# Binding a PadR family transcriptional regulator

This site on a PadR family transcriptional regulator poses a mixed chemical problem. Its helices display tyrosines and aliphatic side chains, while the neighboring strands carry both acidic and basic groups. A binder must fit both surfaces and compensate for the water it strips from polar atoms.

The target sequence is: MSISSKPTNVQRSGTINGMRENMKKATTEMLVLFLLKQRSMYAYEMIREMARLSDGVFQFNTLYLAIYRLQGHGYVAENEKVITENNRTRVYFSITEEGLVYLQEITKEYRLITNTIDKMLQLDGAIYEEDAL

The starting design, a 91-residue minibinder, is: SLLTPEERARGLAIIRREAGDVDDVDPDVILKVLFLAFLGGGPGEAMRDPDFRTAYRRRRAARRQGPEAVRRYMRTPEFRAVLRRYVPKLQ

A model of the two together, with the target as the first chain:
Amino acid sequence: MSISSKPTNVQRSGTINGMRENMKKATTEMLVLFLLKQRSMYAYEMIREMARLSDGVFQFNTLYLAIYRLQGHGYVAENEKVITENNRTRVYFSITEEGLVYLQEITKEYRLITNTIDKMLQLDGAIYEEDAL
Amino acid sequence: SLLTPEERARGLAIIRREAGDVDDVDPDVILKVLFLAFLGGGPGEAMRDPDFRTAYRRRRAARRQGPEAVRRYMRTPEFRAVLRRYVPKLQ
């Protein structure tokens, strides 16, 4: 009798792939805003650019929930654009002025958190008196 | 119910692959995610379909009026026909 699959959050615990997925989830909105700060993109382009700029480390299946949430906060806008080569209409996304301000603030917070974690990890073996020489 | 079991299951699968396990997802969220998936799929075939373009634009107009207007539009035969055509094509 085969074992059914478990909720994704439970399977992320205690594995390297799970740690990577948690970090991707925590930074997805910041990275979407970062890409859209560079230029407007289709959702498909954002997925490709994430993989390319991270050398394959950040591969997303989709970004649709992140895009939806950022739109709800007013940080991302969507528009239609005619693709002149194919004469087709596509939907693209752009960062808003409020989104640019937010990106600046969350980038600062990310750096604070990551620097703090790095400092804590450097205390390995040197936190308690009985461990010191 | 605003969504068929298949529509809900397909949209939740997309959300779970992206964000992990979530409880009680609002049908509006599921619907937007489905629409974004149709927009992002392949060479843009959905936007070549005038029925899909109409559904996209009318949902967008309804969203500006509020979530109740979106839910009302989701119940129309026009919108249901678009979902019925495109949902089976999702990966």
């Amino acid at each position: 009798m085969s074992i059914s699959s478990k909720p994704t959050n439970v399977q992320r615990s205690g594995t390297i792939n799970g740690m990577r997925e948690n970090m991707k989830k925590a930074t997805t909105e910041m990275l979407v805003l970062f890409l859209l700060k560079q230029r407007s993109m289709y959702a498909y382009e954002m997925i490709r650019e994430m993989a390319r700029l991270s050398d394959g480390v950040f591969q997303f299946n989709t970004l649709y929930l992140a895009i939806y949430r950022l739109q709800g906060h007013g940080y991302v806008a969507e528009n239609e654009k005619v693709i002149t080569e194919n004469n087709r209409t596509r939907v693209y996304f752009s960062i808003t002025e409020e989104g640019l301000v937010y990106l600046q603030e969350i980038t600062k917070e990310y750096r604070l958190i990551t620097n703090t974690i790095d400092k804590m990890l450097q205390l390995d073996g040197a936190i308690y008196e009985e461990d010191a020489l | 119910s605003l969504l068929t079991p298949e529509e809900r299951a397909r949209g939740l699968a997309i959300i779970r692959r992206e964000a992990g396990d979530v409880d009680d997802v609002d049908p509006d969220v599921i619907l937007k995610v489905l629409f974004l998936a149709f927009l992002g799929g392949g060479p843009g075939e959905a936007m070549r379909d005038p029925d899909f373009r109409t559904a996209y634009r009318r949902r967008r107009a309804a969203r500006r009026q509020g979530p109740e207007a979106v839910r009302r539009y989701m119940r129309t035969p026009e919108f249901r026909a678009v979902l019925r055509r495109y949902v089976p094509k999702l990966q």

All structures and binding effects here are computed by a model, not measured. Each design is made from, and compared with, the best so far, called the reference.

## The helical face and the strand edge

Design 1 makes the substitution L36F in binder helix 2, where leucine rests against target Y64, I67 and F93. Predicted affinity decreases, and the model cannot place the binder reliably. A rigid ring may be too bulky for this aromatic pocket.

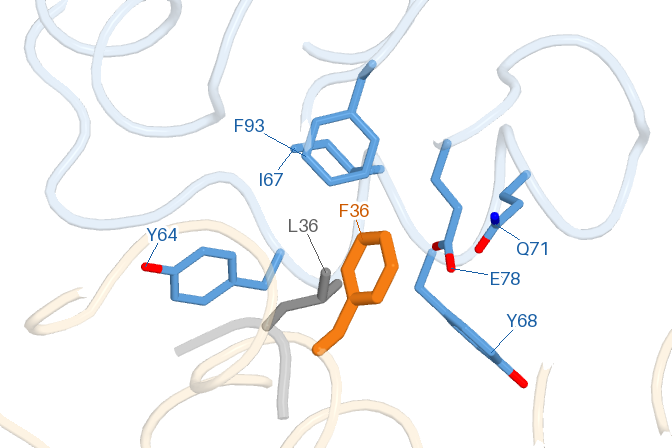
L36F, with the old side chain in gray, the new in orange, and target residues including Y64, I67 and F93 in blue. Each close-up shows one of several predicted models, with close polar atoms joined by dashes; some don't hold up in repeat predictions, and the text doesn't count them.

Design 2 combines R17K and A19L in helix 1. R17 touches target N61, and the A19 backbone hydrogen-bonds to target K25. The pair is expected to hurt. No dependable complex emerges, so the shorter lysine and the bulkier leucine both remain suspects.

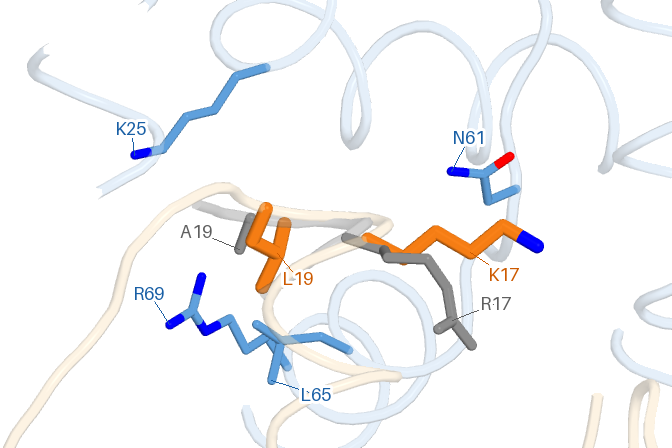
A19L and R17K, overlaid on the earlier pose, near target K25, N61, L65 and R69.

Design 3 introduces R57F in helix 3, replacing an arginine that forms a salt bridge with target E80. It underperforms in silico. Its placement is uncertain, plausibly because phenylalanine offers the carboxylate no charged partner.

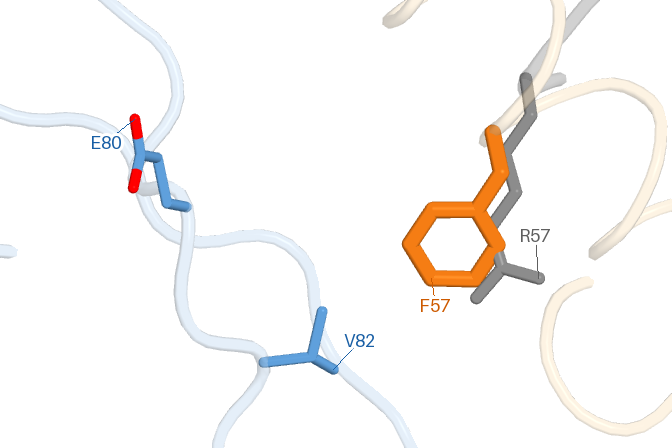
R57F beside target E80 and V82.

Design 4 carries A19G and A37G. The first alanine bonds to target K25 through its backbone, and the second lies against target Y64. Binding is less likely, by the model, which finds no convincing arrangement. Glycine may loosen both helices, and it removes the methyl group facing Y64.

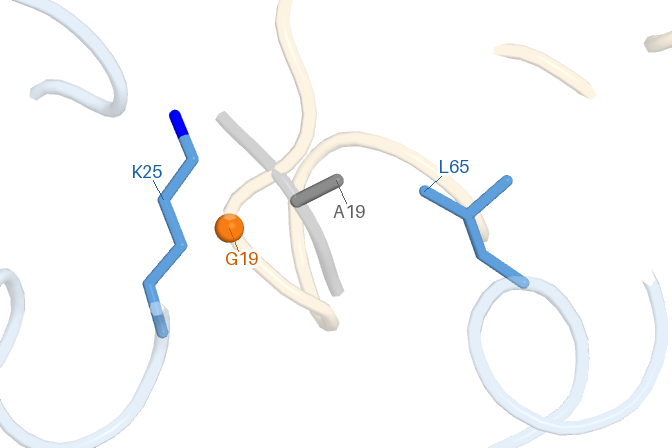
A19G near target K25 and L65.

Design 5 makes L36I, at the leucine touching target Y64, I67 and F93. Predicted affinity is essentially unchanged, and the starting design remains the reference. Isoleucine keeps target Y64 and I67 and trades F93 for Y68, which binder V33 now also meets. The pocket seems to accept another aliphatic side chain of the same size.

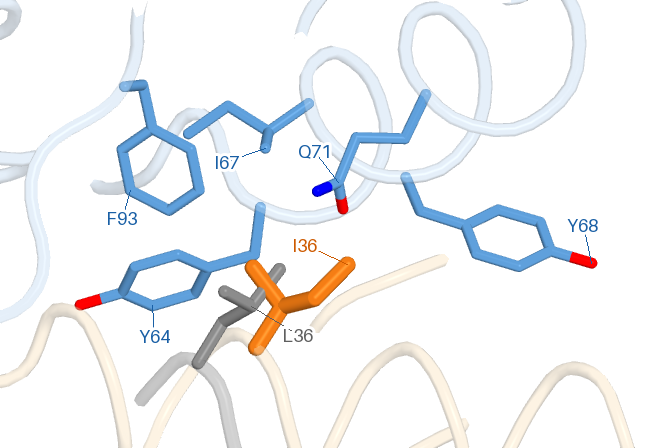
L36I among target Y64, I67, Y68 and F93.

## The binder's loops and neighboring helices

Design 6 places R48D in the loop after helix 2, where the arginine lies against the like-charged target R88. Predicted affinity increases greatly, and this becomes the reference. D48 forms salt bridges with target R88 and R90, so repulsion has probably become attraction. Elsewhere, binder V33 gains contact with target L65 and Y68, and binder G40 forms a backbone-to-backbone hydrogen bond with target Y44.

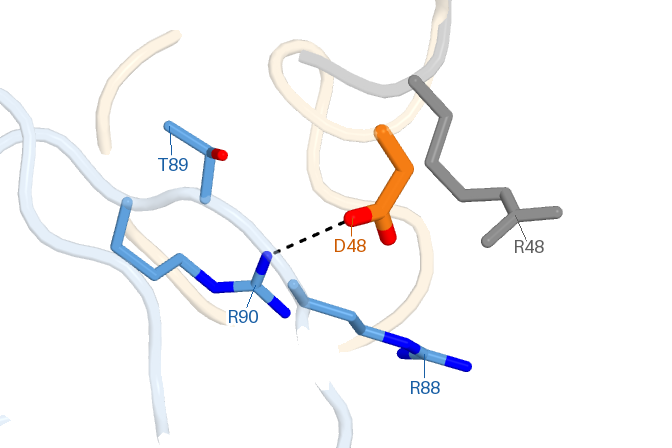
R48D beside target R88, T89 and R90.

Design 7 combines L36Q and G41L. In the reference, L36 touches target Y64, I67, Y68 and F93, while the G41 backbone bonds to target R90. The design underperforms in silico. Q36 hydrogen-bonds to target Q71 but retains only Y64 of its old partners, and L41 has no lasting contact, although the binder's P43 backbone picks up R90. The new polar bond may not repay the lost nonpolar packing.

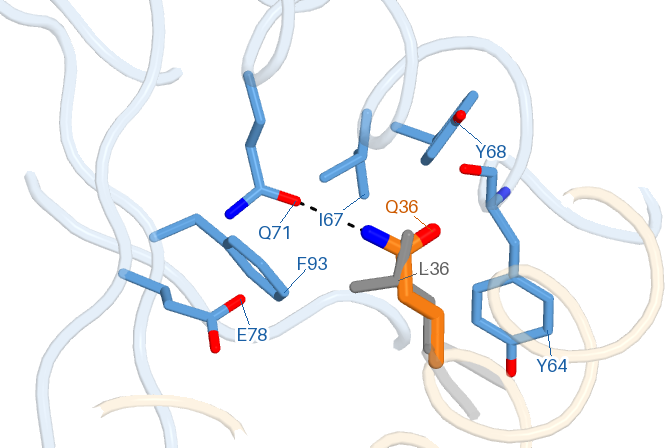
L36Q with target Y64, I67, Y68, Q71 and F93.

Design 8 changes loop residues through G20E, D21N, D23L and D48Y. G20 grazes target R12 and K25, D21 grazes target T8, D23 has no regular partner, and D48 pairs with target R88 and R90. Predicted affinity decreases sharply, with no reliable complex. Losing the salt bridges is a likely cause, though the other substitutions may contribute.

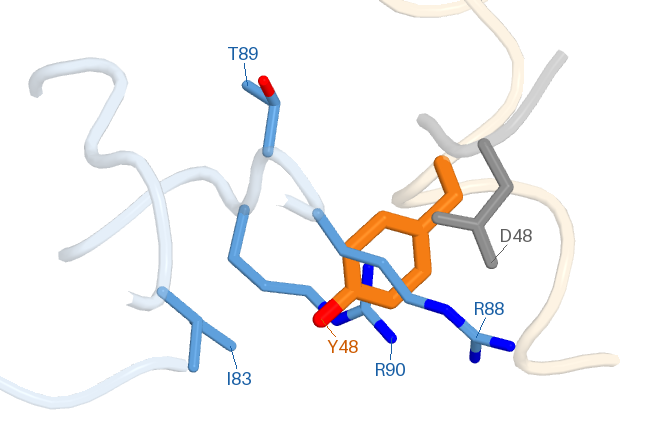
D48Y, overlaid on the earlier pose, near target I83, R88, T89 and R90.

## The start of the target helix and the adjacent strands

Design 9 carries R17V, E18Q, L39R and E45Q. Binder E18 hydrogen-bonds to target T62 and the backbone of Y64, L65 and A66, while binder R17, L39 and E45 touch target N61, V91 and R90, respectively. By the model, binding is far less likely, and the geometry is unresolved. A carboxylate suits the exposed NH groups at the start of a helix, so neutral glutamine may serve poorly, but its effect is not isolated.

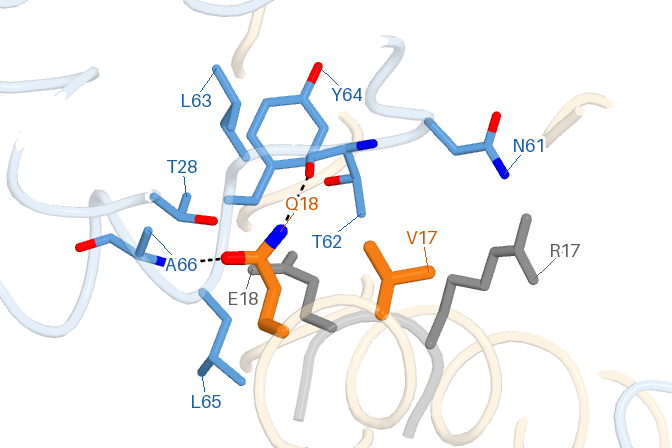
E18Q and R17V near target N61, T62, Y64, L65 and A66.

Design 10 makes E18D, M47Q, R57G and R60Y. E18 caps the target helix, M47 lies on target E80, T89 and V91, R57 pairs with E80, and R60 hydrogen-bonds to target N79 and the E78 backbone. The set is expected to hurt greatly. The model settles on no placement, perhaps because helix and strand contacts are disturbed together.

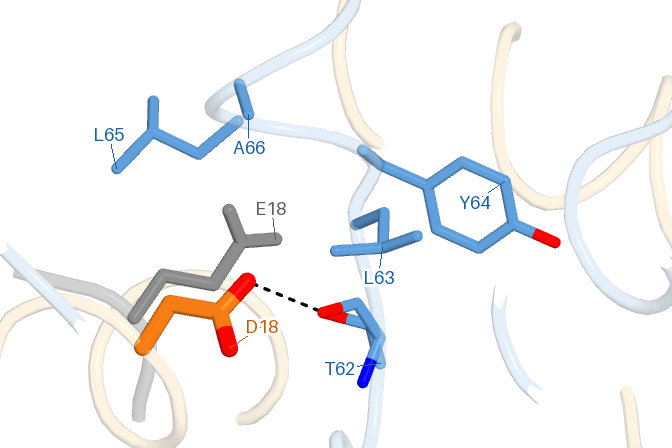
E18D beside target T62 through A66.

Design 11 pairs E18D, at the helix cap, with A37M, at the alanine against target Y64. Predicted affinity decreases. D18 keeps backbone bonds to target Y64 and L65 but loses the hydrogen bonds to T62 and A66. M37 still touches Y64, while binder I14 no longer does. Aspartate may be too short for the full cap, and methionine may disturb nearby packing.

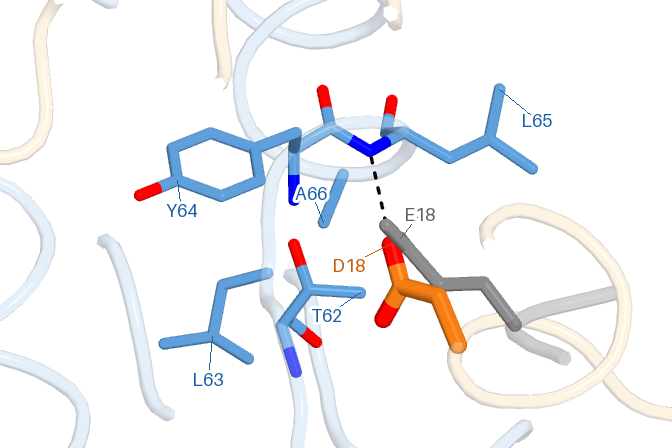
E18D with target T62, Y64, L65 and A66.

Design 12 introduces A81E in helix 5, where alanine has no persistent target contact. It performs about like the reference in silico and is not kept. Glutamate finds no partner either, which probably explains the indifference.

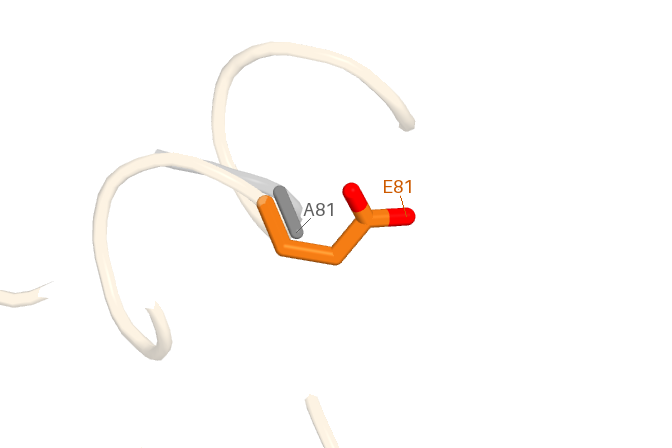
A81E, with no target residue close enough to draw.

Design 13 makes Y56H and R57K in helix 3. Y56 hydrogen-bonds to target E78 and lies across E78, E80 and V91, while R57 pairs with E80. It underperforms by a wide margin in silico. H56 hydrogen-bonds to both glutamates but leaves V91, K57 disengages, and binder G40 loses target Y44. Long reach seems to matter here, since keeping polarity and charge is not enough.

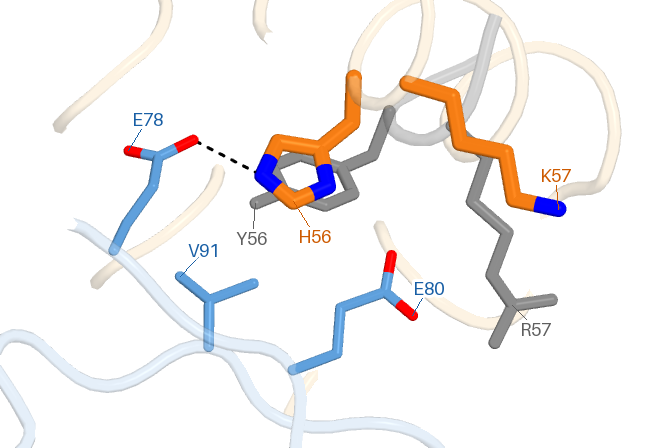
Y56H and R57K facing target E78, E80 and V91.

## Around the target's tyrosines

Design 14 combines G11V, E18D, A37F and G41I. G11 has no stable partner, E18 caps the target helix, A37 meets target Y64, and G41 bonds to target R90. Predicted affinity decreases steeply. V11 and I41 make no lasting contact, D18 holds only target T62, and F37 touches T62 and Y64. Binder G40 also loses target Y44. Added bulk may compound a shortened cap.

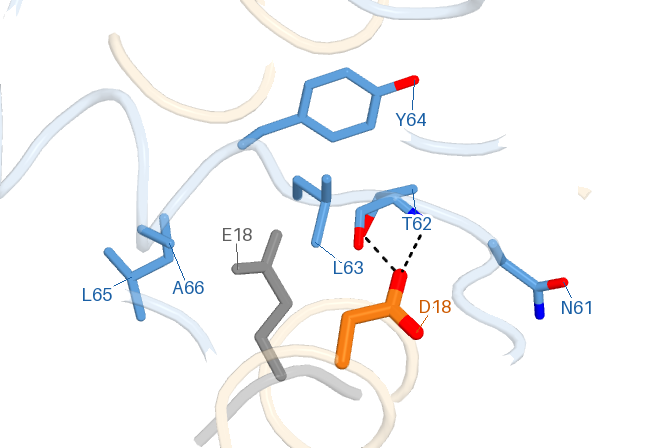
E18D near target N61 through A66.

Design 15 carries L36A, M47E, R53Q and R60V. L36 fills the aromatic pocket, M47 covers target E80, T89 and V91, R60 bonds to target E78 and N79, and R53 has no regular partner. The model finds binding much less likely and gives no trustworthy complex. An underfilled pocket, a like charge near E80 and lost hydrogen bonds could each contribute.

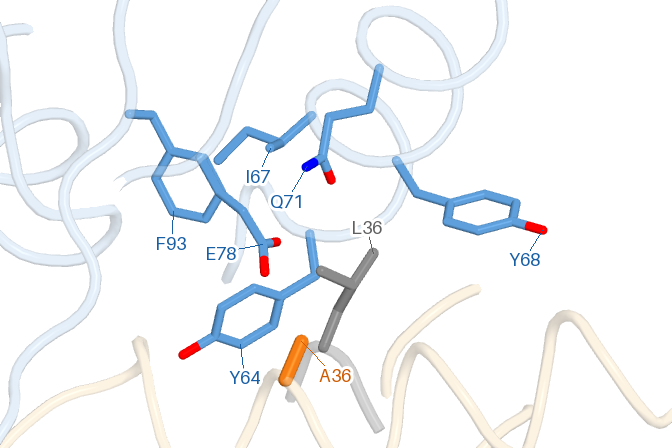
L36A amid target Y64, I67, Y68 and F93.

Design 16 makes E18L, A37V, G40F and E45Q. The original residues contact the start of the target helix and target Y64, Y44 and R90, respectively. These substitutions are expected to hurt severely, and no clear binding mode remains. Leucine's side chain cannot accept hydrogen bonds, and phenylalanine may distort a loop shaped by glycine, but the causes cannot be separated.

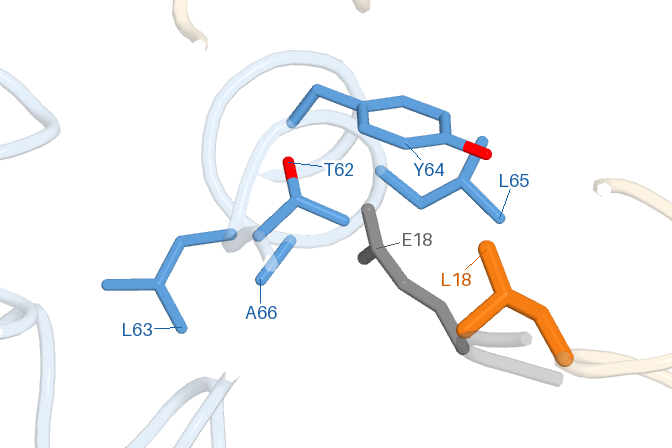
E18L beside target T62 through A66.

Design 17 combines E18D, K32A, L36P and A37M, altering the helix cap, the lysine on target Y68, the pocket leucine and the alanine on target Y64. It underperforms heavily in silico. The binder shifts, D18, A32 and P36 all disengage, and M37 now meets target A43 and I67. Proline may disrupt helix 2, adding to the effect of the pair seen in design 11.

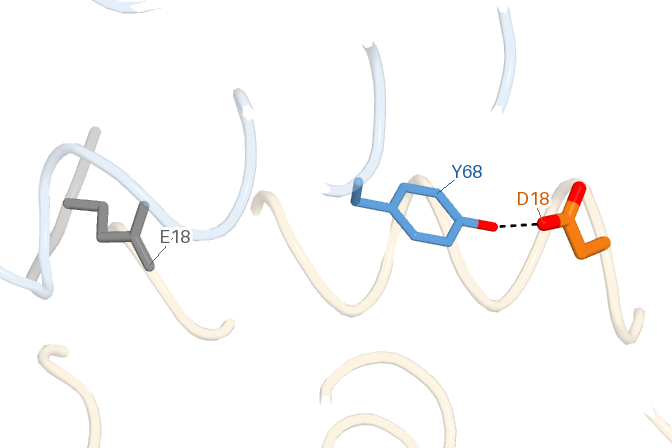
E18D, with the old binder overlaid on the new pose and target Y68 drawn.

Design 18 pairs K32H with L83F. K32 leans on target Y68, whereas L83 in helix 5 has no persistent target contact. Predicted affinity increases, and both substitutions enter the reference. H32 still touches Y68, F83 stays unengaged, and binder V33 loses its Y68 contact. A histidine ring might suit the tyrosine, but the contacts do not clearly explain the gain.

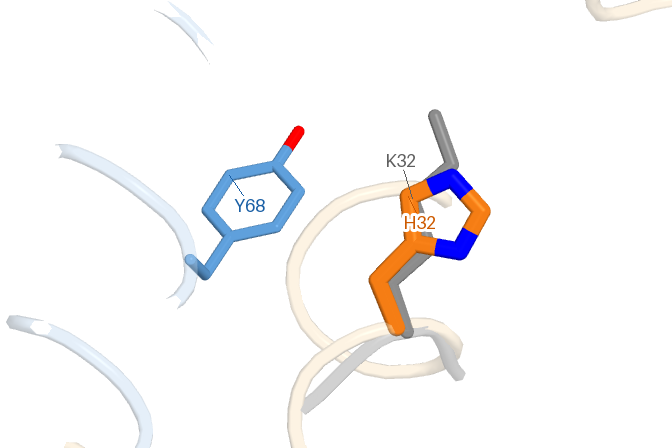
K32H beside target Y68.

Design 19 makes T4S, A19E, T54A and V70A. A19 only brushes target K25 and L65, and the others have no regular partners. It outperforms the reference in silico, and all four are kept. E19 forms a salt bridge with target R69, lies against L65 and bonds through its backbone to K25, while S4, A54 and A70 remain unengaged. Binder D21 settles onto target T8, and binder R60 loses target N79. The new charge pair is the likeliest explanation, although no design tests it alone.

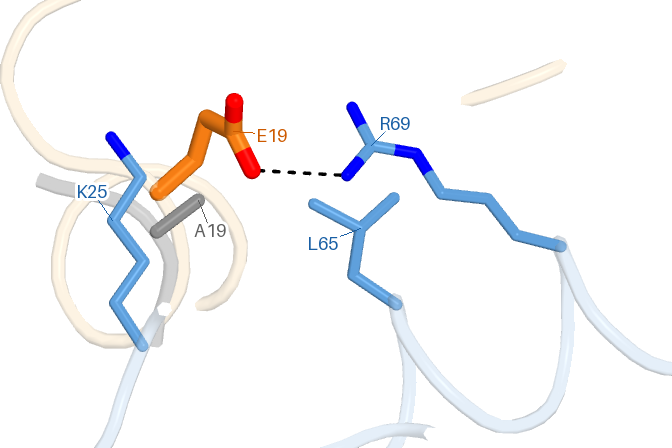
A19E with target K25, L65 and R69.

## The whole interface

Design 19 is the best overall, with predicted affinity far above that of the start. It carries T4S, A19E, K32H, R48D, T54A, V70A and L83F.

Its sequence is: SLLSPEERARGLAIIRREEGDVDDVDPDVILHVLFLAFLGGGPGEAMDDPDFRAAYRRRRAARRQGPEAARRYMRTPEFRAVFRRYVPKLQ

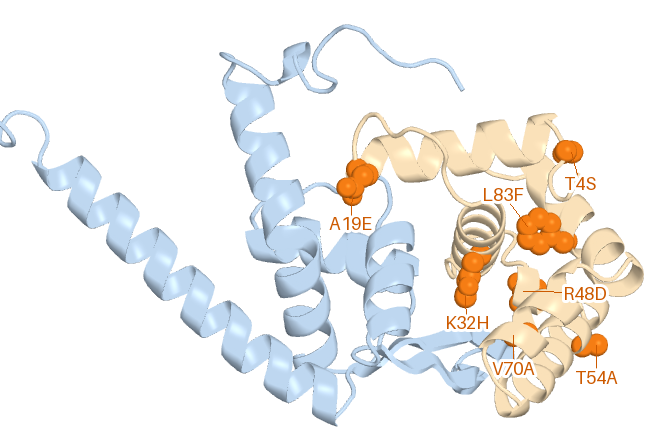
The final complex, with the target in pale blue, the binder in pale orange, and side chains that differ from the start as orange spheres.

The predictions favor matching charge locally. The clearest case is aspartate at binder position 48, facing target R88 and R90. Glutamate at 19, facing target R69, has less direct support. The target's acidic E78 and E80 call for long, hydrogen-bonding partners, supplied by binder Y56, R57 and R60, while binder L39 and M47 cover target V91.

On the helical face, the predictions favor a leucine-sized aliphatic side chain at binder position 36 and accept histidine at 32 against target Y68. They also point to glutamate at 18 to cap the target helix, alanine at 37 and glycines at 40 and 41, although this evidence comes from combined substitutions. By the model, the things to avoid are a positive charge at 48, an aromatic ring at 36 or 57, and probably a shortened or neutral cap at 18, a polar residue or proline at 36, and added bulk at 37, 40 or 41.